The target is a nuclear transport factor 2 family protein from Halobacteria.

Target sequence: MPEISIEENCGNSPRKQFLSDFCVAFCERNEEAILSMLTDDVRLAIIGEKTLEGRQSVVDSIDLFVEGVSEITVENIITHGDTAAVNGVINDDSGDTHAFCEIFTFEGHTKDANIKSIDSFVIEMV

Starting nanobody, numbered sequentially along the chain: QVQLVESGGGLVQAGGSLRLSCAASGSDLSLSNPGWYRQAPGKQRELVAAIRIAGFIKYADSVKGRFTLSRDNAKNTVYLQMNSLKPEDTAVYYCNVTGRGSYWGQGTQVTVSS

The predicted pose of the binder on its target:
Amino acid sequence: MPEISIEENCGNSPRKQFLSDFCVAFCERNEEAILSMLTDDVRLAIIGEKTLEGRQSVVDSIDLFVEGVSEITVENIITHGDTAAVNGVINDDSGDTHAFCEIFTFEGHTKDANIKSIDSFVIEMV
Amino acid sequence: QVQLVESGGGLVQAGGSLRLSCAASGSDLSLSNPGWYRQAPGKQRELVAAIRIAGFIKYADSVKGRFTLSRDNAKNTVYLQMNSLKPEDTAVYYCNVTGRGSYWGQGTQVTVSS
């Protein structure tokens, strides 16, 4: 349900495109796509709130991230080795804005590697 | 099917406290963003307190500092602790959960006498 906007340079490598596709899949609640992009033992930490373990737990948590959200803007995707960062802005349907940064770790350095961990940092903007 | 059952409403004097409970079945509240809304006679339903992205809790300005939203995931229940109640808090209070659909409880009446 959220409208997603992705800055032009976020798809200029296979891993950046993979992460862009992951963000889109979350916004679309595309469970099958999300499952295919995660390792079996994936860990998703919502920093300061909770940690989710396993692919199904991540899929079951989609609404924690997208419910009540009107727009998500992905500003940057940065990759290095088996690590990546995605940052941007979230606008909710009540007019509040949050900044986010998510740190991804992949199971390897190849373009076929799935996401092994995600640390999600969210800050309310004044 | 998702069912939400509110309880804990009643009559209380100004300055008093009440604790509302919303027990859910058919939906895991730990995987959603539940909230409390209220509607006074002749007025539109308004947000009181809701869990938002990343676990942040949004409160209406009129209740900030007096009301506290919490949840007990083991009991699949969300609570609204209401302190320092005022007559203008008088309303029917509704529990809400959204996700793949919007679900509302039956409402529980809170009446604050002066």

All structures and binding effects here are computed, so however plausible, they remain predictions rather than measurements.

## Design 1: N33R and T98S

In the binder's CDR1, Asn33 hydrogen-bonds to the backbone of target Asp63, while Thr98 in CDR3 rests against target Glu67. With N33R and T98S, the design ranks worse than its parent, the starting nanobody. No reliable pose emerges, so neither mutation can be singled out, and both are dropped.

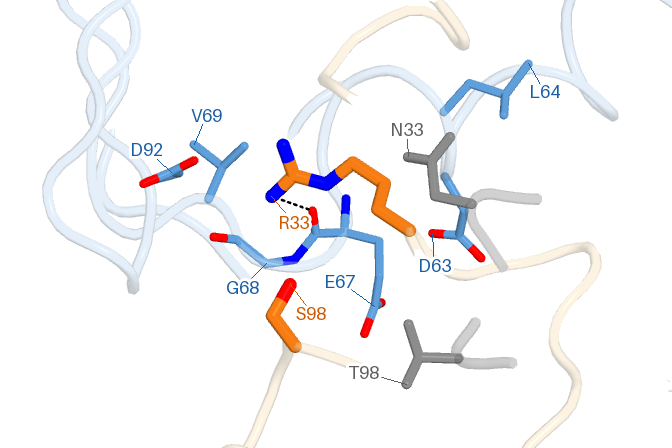
N33R and T98S near target Asp63 and Glu67, with old side chains gray, new ones orange and target residues blue. Each close-up shows one of several predicted models, with close polar atoms joined by dashes; some don't hold up in repeat predictions, and the text doesn't count them.

## Design 2: I53V

I53V shortens a CDR2 side chain that contacts target Phe65, Ile90 and His98. Predicted binding is essentially unchanged. Valine keeps Phe65 and His98 but no longer reaches Ile90, suggesting that this largely hydrophobic patch accepts a slightly smaller branched residue. The parent keeps Ile53.

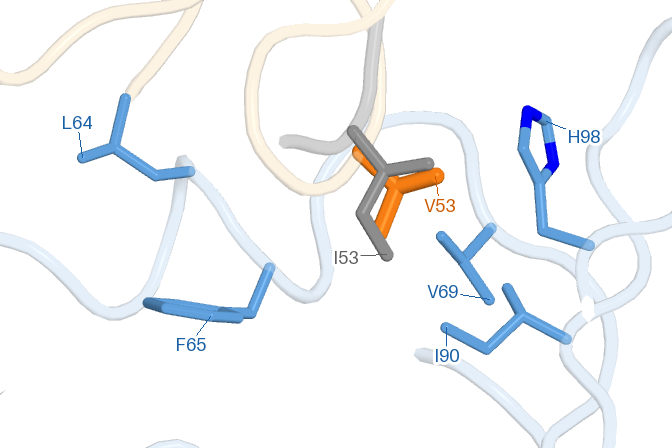
I53V with target Phe65, Ile90 and His98.

## Design 3: G55D and G99R

Two binder glycines acquire charges. Gly55 in CDR2 only grazes target Glu49, and Gly99 in CDR3 just brushes target Arg29, Asp63 and Glu67. The pair is predicted to be damaging and is discarded. Aspartate might repel Glu49, but without a dependable pose the cause stays open.

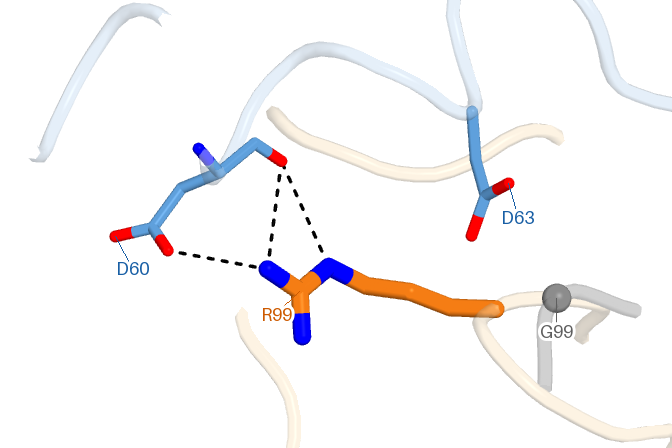
G99R with target Asp60 and Asp63.

## Design 4: S30D and G55Y

Ser30 in CDR1 makes a backbone hydrogen bond to target Lys50, and Gly55 has only its faint contact with target Glu49. Combining S30D and G55Y gives a design that is predicted to bind better, and it becomes the parent.

Asp30 forms a salt bridge with Lys50. Tyr55 lies against target Ile46, Glu49 and Lys50 in the strands and Leu64 in a helix. Binder Ala54 also gains a backbone-to-backbone hydrogen bond with Leu64, while framework Arg71 loses both its salt bridge to Glu49 and its proximity to the like-charged Lys50. Added packing and charge pairing could both help, but this design cannot separate them.

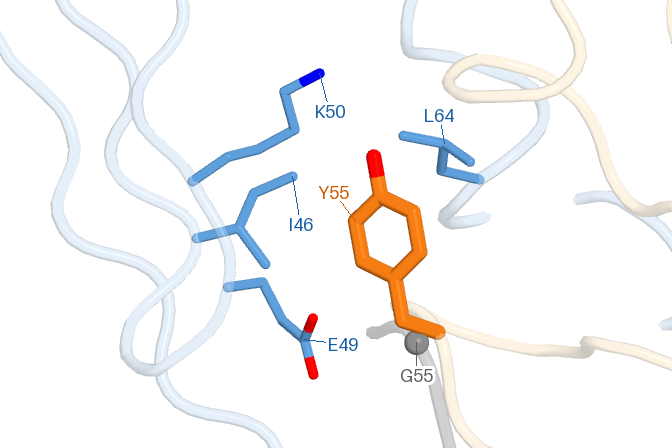
G55Y with target Ile46, Glu49, Lys50 and Leu64.

## Design 5: N33Y and T98D

These mutations replace two binder residues that touch target Glu67; Asn33 also bonds to the backbone of target Asp63. Predicted binding is greatly reduced, and the parent stays. Tyr33 hydrogen-bonds to the backbone of target Leu64 and contacts Leu64 and Glu67, while Asp98 puts a negative charge beside Glu67. Repulsion is a plausible cause, though the bulky tyrosine may contribute.

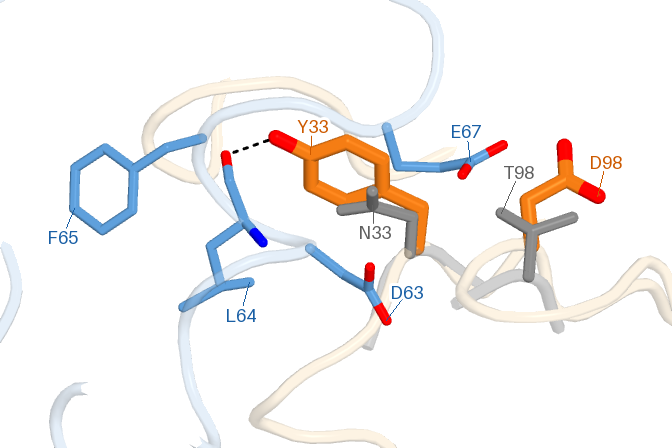
N33Y and T98D with target Asp63, Leu64 and Glu67.

## Design 6: F56N

Phe56 in CDR2 spreads across target His98, Val122, Ile123 and Glu124. Replacing it with asparagine is predicted to be advantageous, and F56N is carried forward. Asn56 retains the His98 contact and hydrogen-bonds to the backbone of Val122. A strand's available backbone groups are good partners for an amide, and this bond may be worth more than the ring's broader contact.

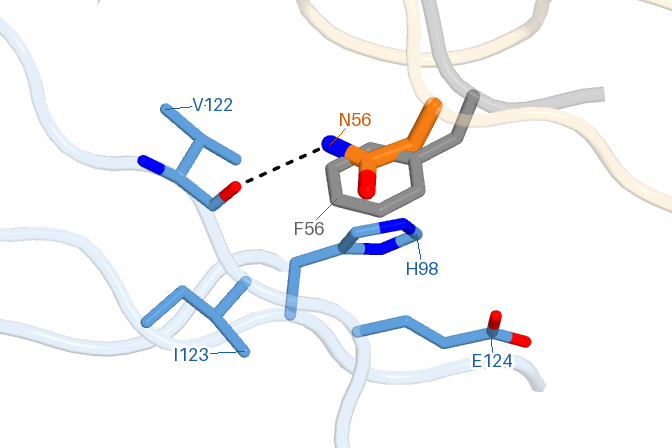
F56N with target His98, Val122, Ile123 and Glu124.

## Design 7: I53F

In the current parent, binder Ile53 sits against target Val69, Ile90 and His98. I53F ranks far worse and is set aside. Phe53 keeps those neighbors, adds target Phe65 and makes a backbone bond with target Leu64. However, binder Ala54 loses its own contacts with Leu64 and Phe65. The ring probably disturbs the seating of CDR2: more contacts at one residue need not mean a better fit.

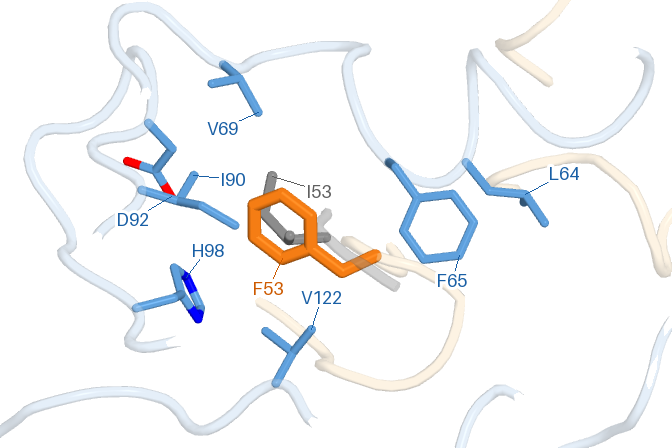
I53F with target Leu64, Phe65, Val69, Ile90 and His98.

## Design 8: Y55G

Y55G removes the binder ring lying on target Ile46, Glu49, Lys50 and Leu64. The resulting design is less likely to bind, by the model. Glycine scarcely reaches Glu49, and binder Arg71 again approaches the positive Lys50. Because Asp30 is still present, this reversal shows that Tyr55 makes its own predicted contribution, probably through packing. The tyrosine stays.

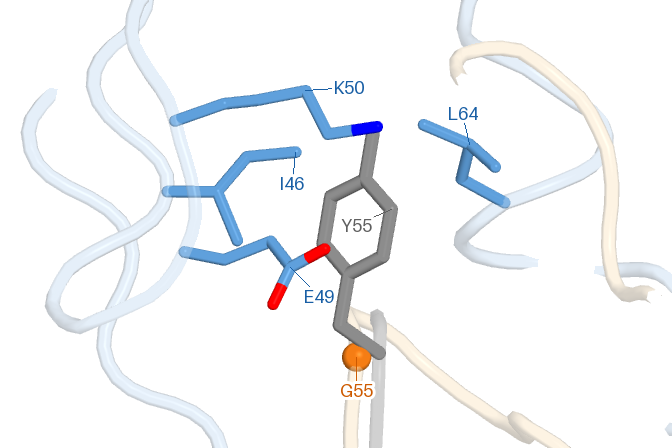
Y55G with target Ile46, Glu49, Lys50 and Leu64.

## Design 9: I53Y

Tyrosine replaces binder Ile53, the neighbor of target Val69, Ile90 and His98. This design is predicted to bind much worse and is not kept. Tyr53 gains a hydrogen bond to target Asp92, but binder Asn56 loses its bond to the target Val122 backbone. As with phenylalanine, a large ring seems to fit at the expense of a nearby CDR2 backbone contact.

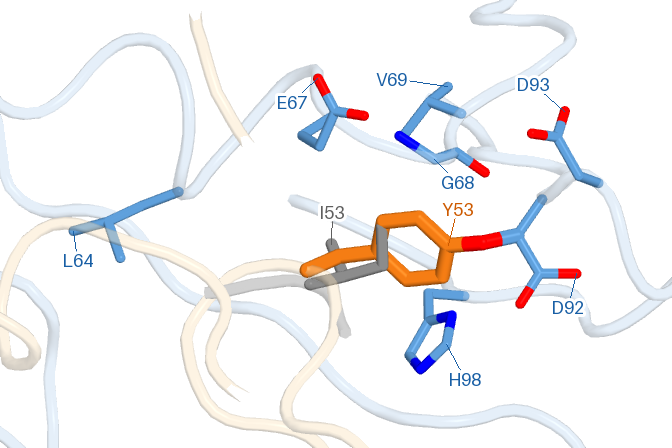
I53Y with target Val69, Asp92 and His98.

## Design 10: A54W and K58Y

Both mutations lie in CDR2. Ala54 bonds to the backbone of target Leu64 and nestles against target Phe65 and Val122, while Lys58 forms a salt bridge with target Asp96. Together, A54W and K58Y are predicted to be very damaging, so neither is retained.

The binder adopts a different pose, with Trp54 on target Ile90 and Val122 and Tyr58 hydrogen-bonded to target Glu67. Crowding at position 54, loss of the salt bridge, or both could be responsible.

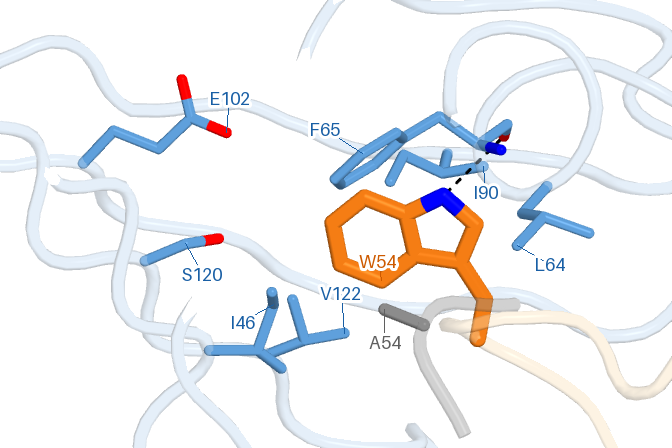
A54W with target Leu64, Phe65, Ile90 and Val122.

## Design 11: S32A and Y55L

Ser32 in CDR1 makes only glancing contact with target Leu64, whereas binder Tyr55 covers target Ile46, Glu49, Lys50 and Leu64. S32A with Y55L ranks worse, leaving the parent in place. The pose shifts: Leu55 moves onto target Ile90 and His98, and binder Ile53 moves to Ile46 and Glu49. Ala32 remains peripheral. Leucine may hold CDR2 in position less well than tyrosine, although its effect is not isolated.

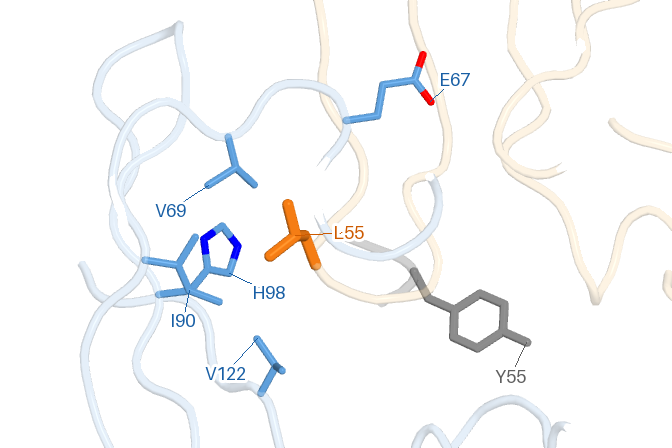
Y55L, with the old binder laid onto the new pose, near target Ile90 and His98.

## Design 12: D30P

Binder Asp30 both touches target Lys50 and pairs with its charge. With proline here, predicted binding is reduced, and the mutation is dropped. Pro30 keeps the contact but cannot form the salt bridge. Proline also restricts the backbone and lacks an amide hydrogen, so the cost could come from CDR1 geometry.

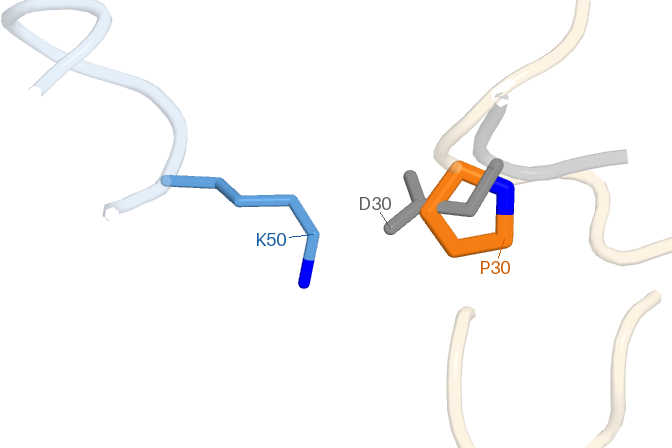
D30P with target Lys50.

## Design 13: Y55R

Y55R puts a flexible, positive side chain where the binder's ring meets target Ile46, Glu49, Lys50 and Leu64. By the model, this design is far less likely to bind, and Tyr55 remains. Arg55 touches only Glu49 and Leu64, with no salt bridge, and binder Asp30 comes near the like-charged Glu49. A nearby acid evidently does not make arginine a substitute for broad packing.

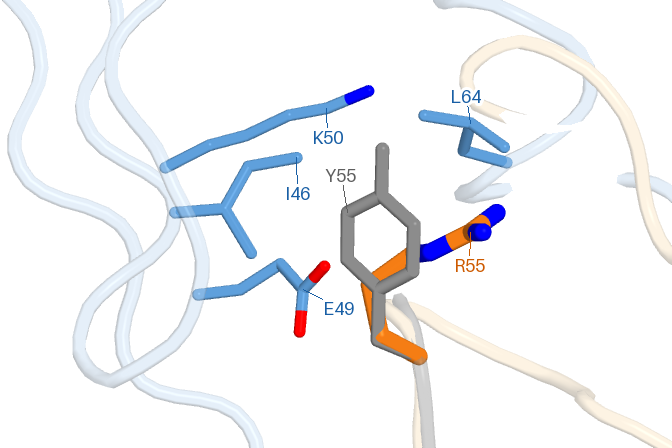
Y55R with target Ile46, Glu49, Lys50 and Leu64.

## Design 14: D30Y

Tyrosine replaces binder Asp30, the salt-bridge partner of target Lys50. The mutation is predicted to be tolerated, ranking about level with the parent, which keeps Asp30. Tyr30 lies against Lys50, while binder Tyr55 loses its contact there. The salt bridge thus appears replaceable, perhaps because a ring can pack along lysine's hydrocarbon chain. Lost charge alone is therefore unlikely to explain the proline result.

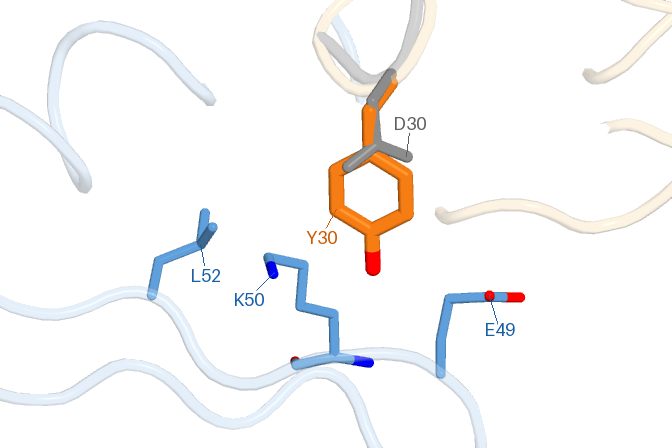
D30Y with target Glu49, Lys50 and Leu52.

## Design 15: Y55V

Valine takes the place of binder Tyr55, which spans target Ile46, Glu49, Lys50 and Leu64. The design ranks far worse and is discarded. Val55 reaches only Ile46 and Glu49, and binder Arg71 sits near Lys50 again. Since even glycine costs less, lost packing is probably only part of the reason; branching close to the backbone may also strain this loop.

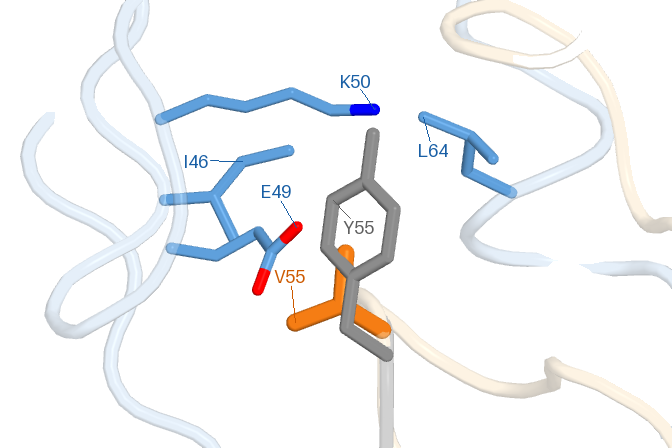
Y55V with target Ile46, Glu49, Lys50 and Leu64.

## Design 16: I53F and G99K

Binder Ile53 contacts target Val69, Ile90 and His98, while binder Gly99 skims target Asp63 and Glu67. I53F with G99K is predicted to bind much worse, and the parent stands. Phe53 adds target Phe65 and Val122, but binder Asn56 loses its bond to Val122. Lys99 hardly meets Asp63. I53F alone already carries a large predicted penalty, and lysine offers no rescue.

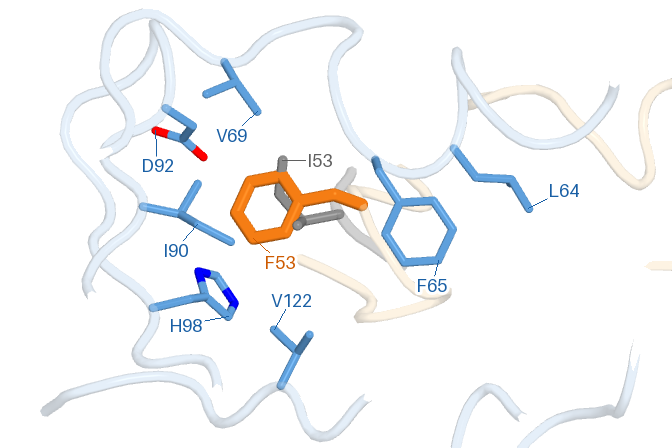
I53F with target Phe65, Val69, Ile90, His98 and Val122.

## Design 17: D30E and Y55P

These mutations alter binder Asp30, paired with target Lys50, and binder Tyr55, lying across target Ile46, Glu49, Lys50 and Leu64. Predicted binding is sharply reduced, so both are dropped. Glu30 touches Lys50 without a salt bridge, and Pro55 contacts only Glu49. Binder Asn33 and Ala54 also lose their hydrogen bonds to the target's helical backbone. Proline may distort CDR2, but the mutations' shares are unresolved.

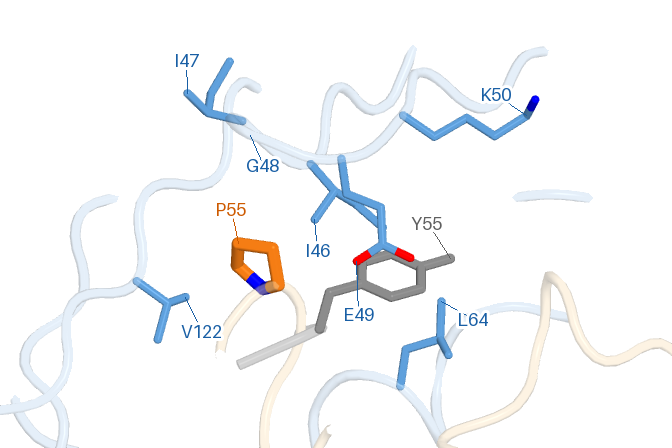
Y55P with target Ile46, Glu49, Lys50 and Leu64.

## Design 18: Y55T

Y55T substitutes a small polar residue for the binder ring on target Ile46, Glu49, Lys50 and Leu64. It is predicted to be highly damaging and is not adopted. The pose is too uncertain to read contacts from, though threonine shares valine's short, branched shape and may share its difficulty.

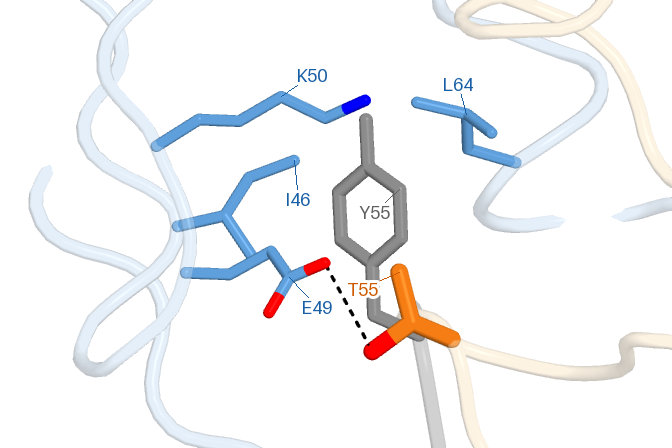
Y55T with target Ile46, Glu49, Lys50 and Leu64.

## Design 19: N33H

Histidine replaces binder Asn33, which hydrogen-bonds to the backbone of target Asp63. Predicted binding is improved, and N33H is kept. His33 bonds to the backbone of target Leu64 and packs against Leu64 and Glu67. Binder Ile53 regains target Phe65, and Arg100 in CDR3 adds a salt bridge to Asp63.

The compact, polar ring probably suits this site by combining bonding with packing. Tyr33 makes similar contacts in design 5, which casts suspicion on T98D there without ruling out tyrosine's size.

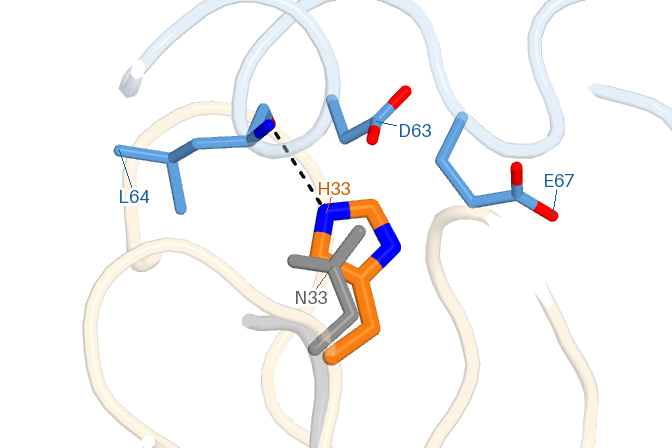
N33H with target Asp63, Leu64 and Glu67.

## What the predictions favor

Design 19 is the best overall. Carrying S30D, N33H, G55Y and F56N, it ranks far better than the start and has a confidently predicted interface.

Final sequence: QVQLVESGGGLVQAGGSLRLSCAASGSDLDLSHPGWYRQAPGKQRELVAAIRIAYNIKYADSVKGRFTLSRDNAKNTVYLQMNSLKPEDTAVYYCNVTGRGSYWGQGTQVTVSS

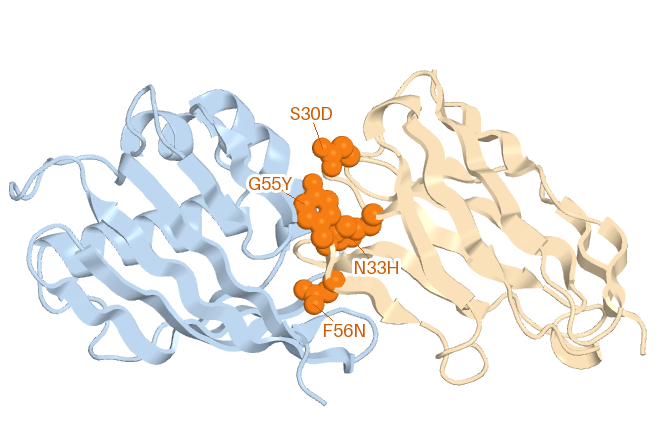
The final complex, with the target pale blue, the binder pale orange and side chains that differ from the start shown as orange spheres.

The predictions favor a closely fitted CDR2. At binder position 55, tyrosine outranks every alternative tried, covering target Ile46, Glu49, Lys50 and Leu64. Position 53 suits a branched aliphatic residue against target Phe65, Val69 and Ile90. Small Ala54 lies close enough to bond with the target Leu64 backbone, and Asn56 supplies an amide for the target Val122 backbone.

In CDR1, histidine is favored at 33, and either aspartate or tyrosine can meet target Lys50 from position 30. Binder Leu31 rests on target Leu52, Asp60 and Ser61. Basic binder residues complement the target's acids: Lys58 with Asp96, Arg71 with Glu49, and Arg100 with Glu31 and Asp63, although none is tested alone.

The predictions argue against aromatic rings at binder position 53, losing the tyrosine at 55, and proline at 30. Less certainly, because the evidence comes from paired mutations, they also disfavor bulk at 54 and an acid at 98 beside target Glu67.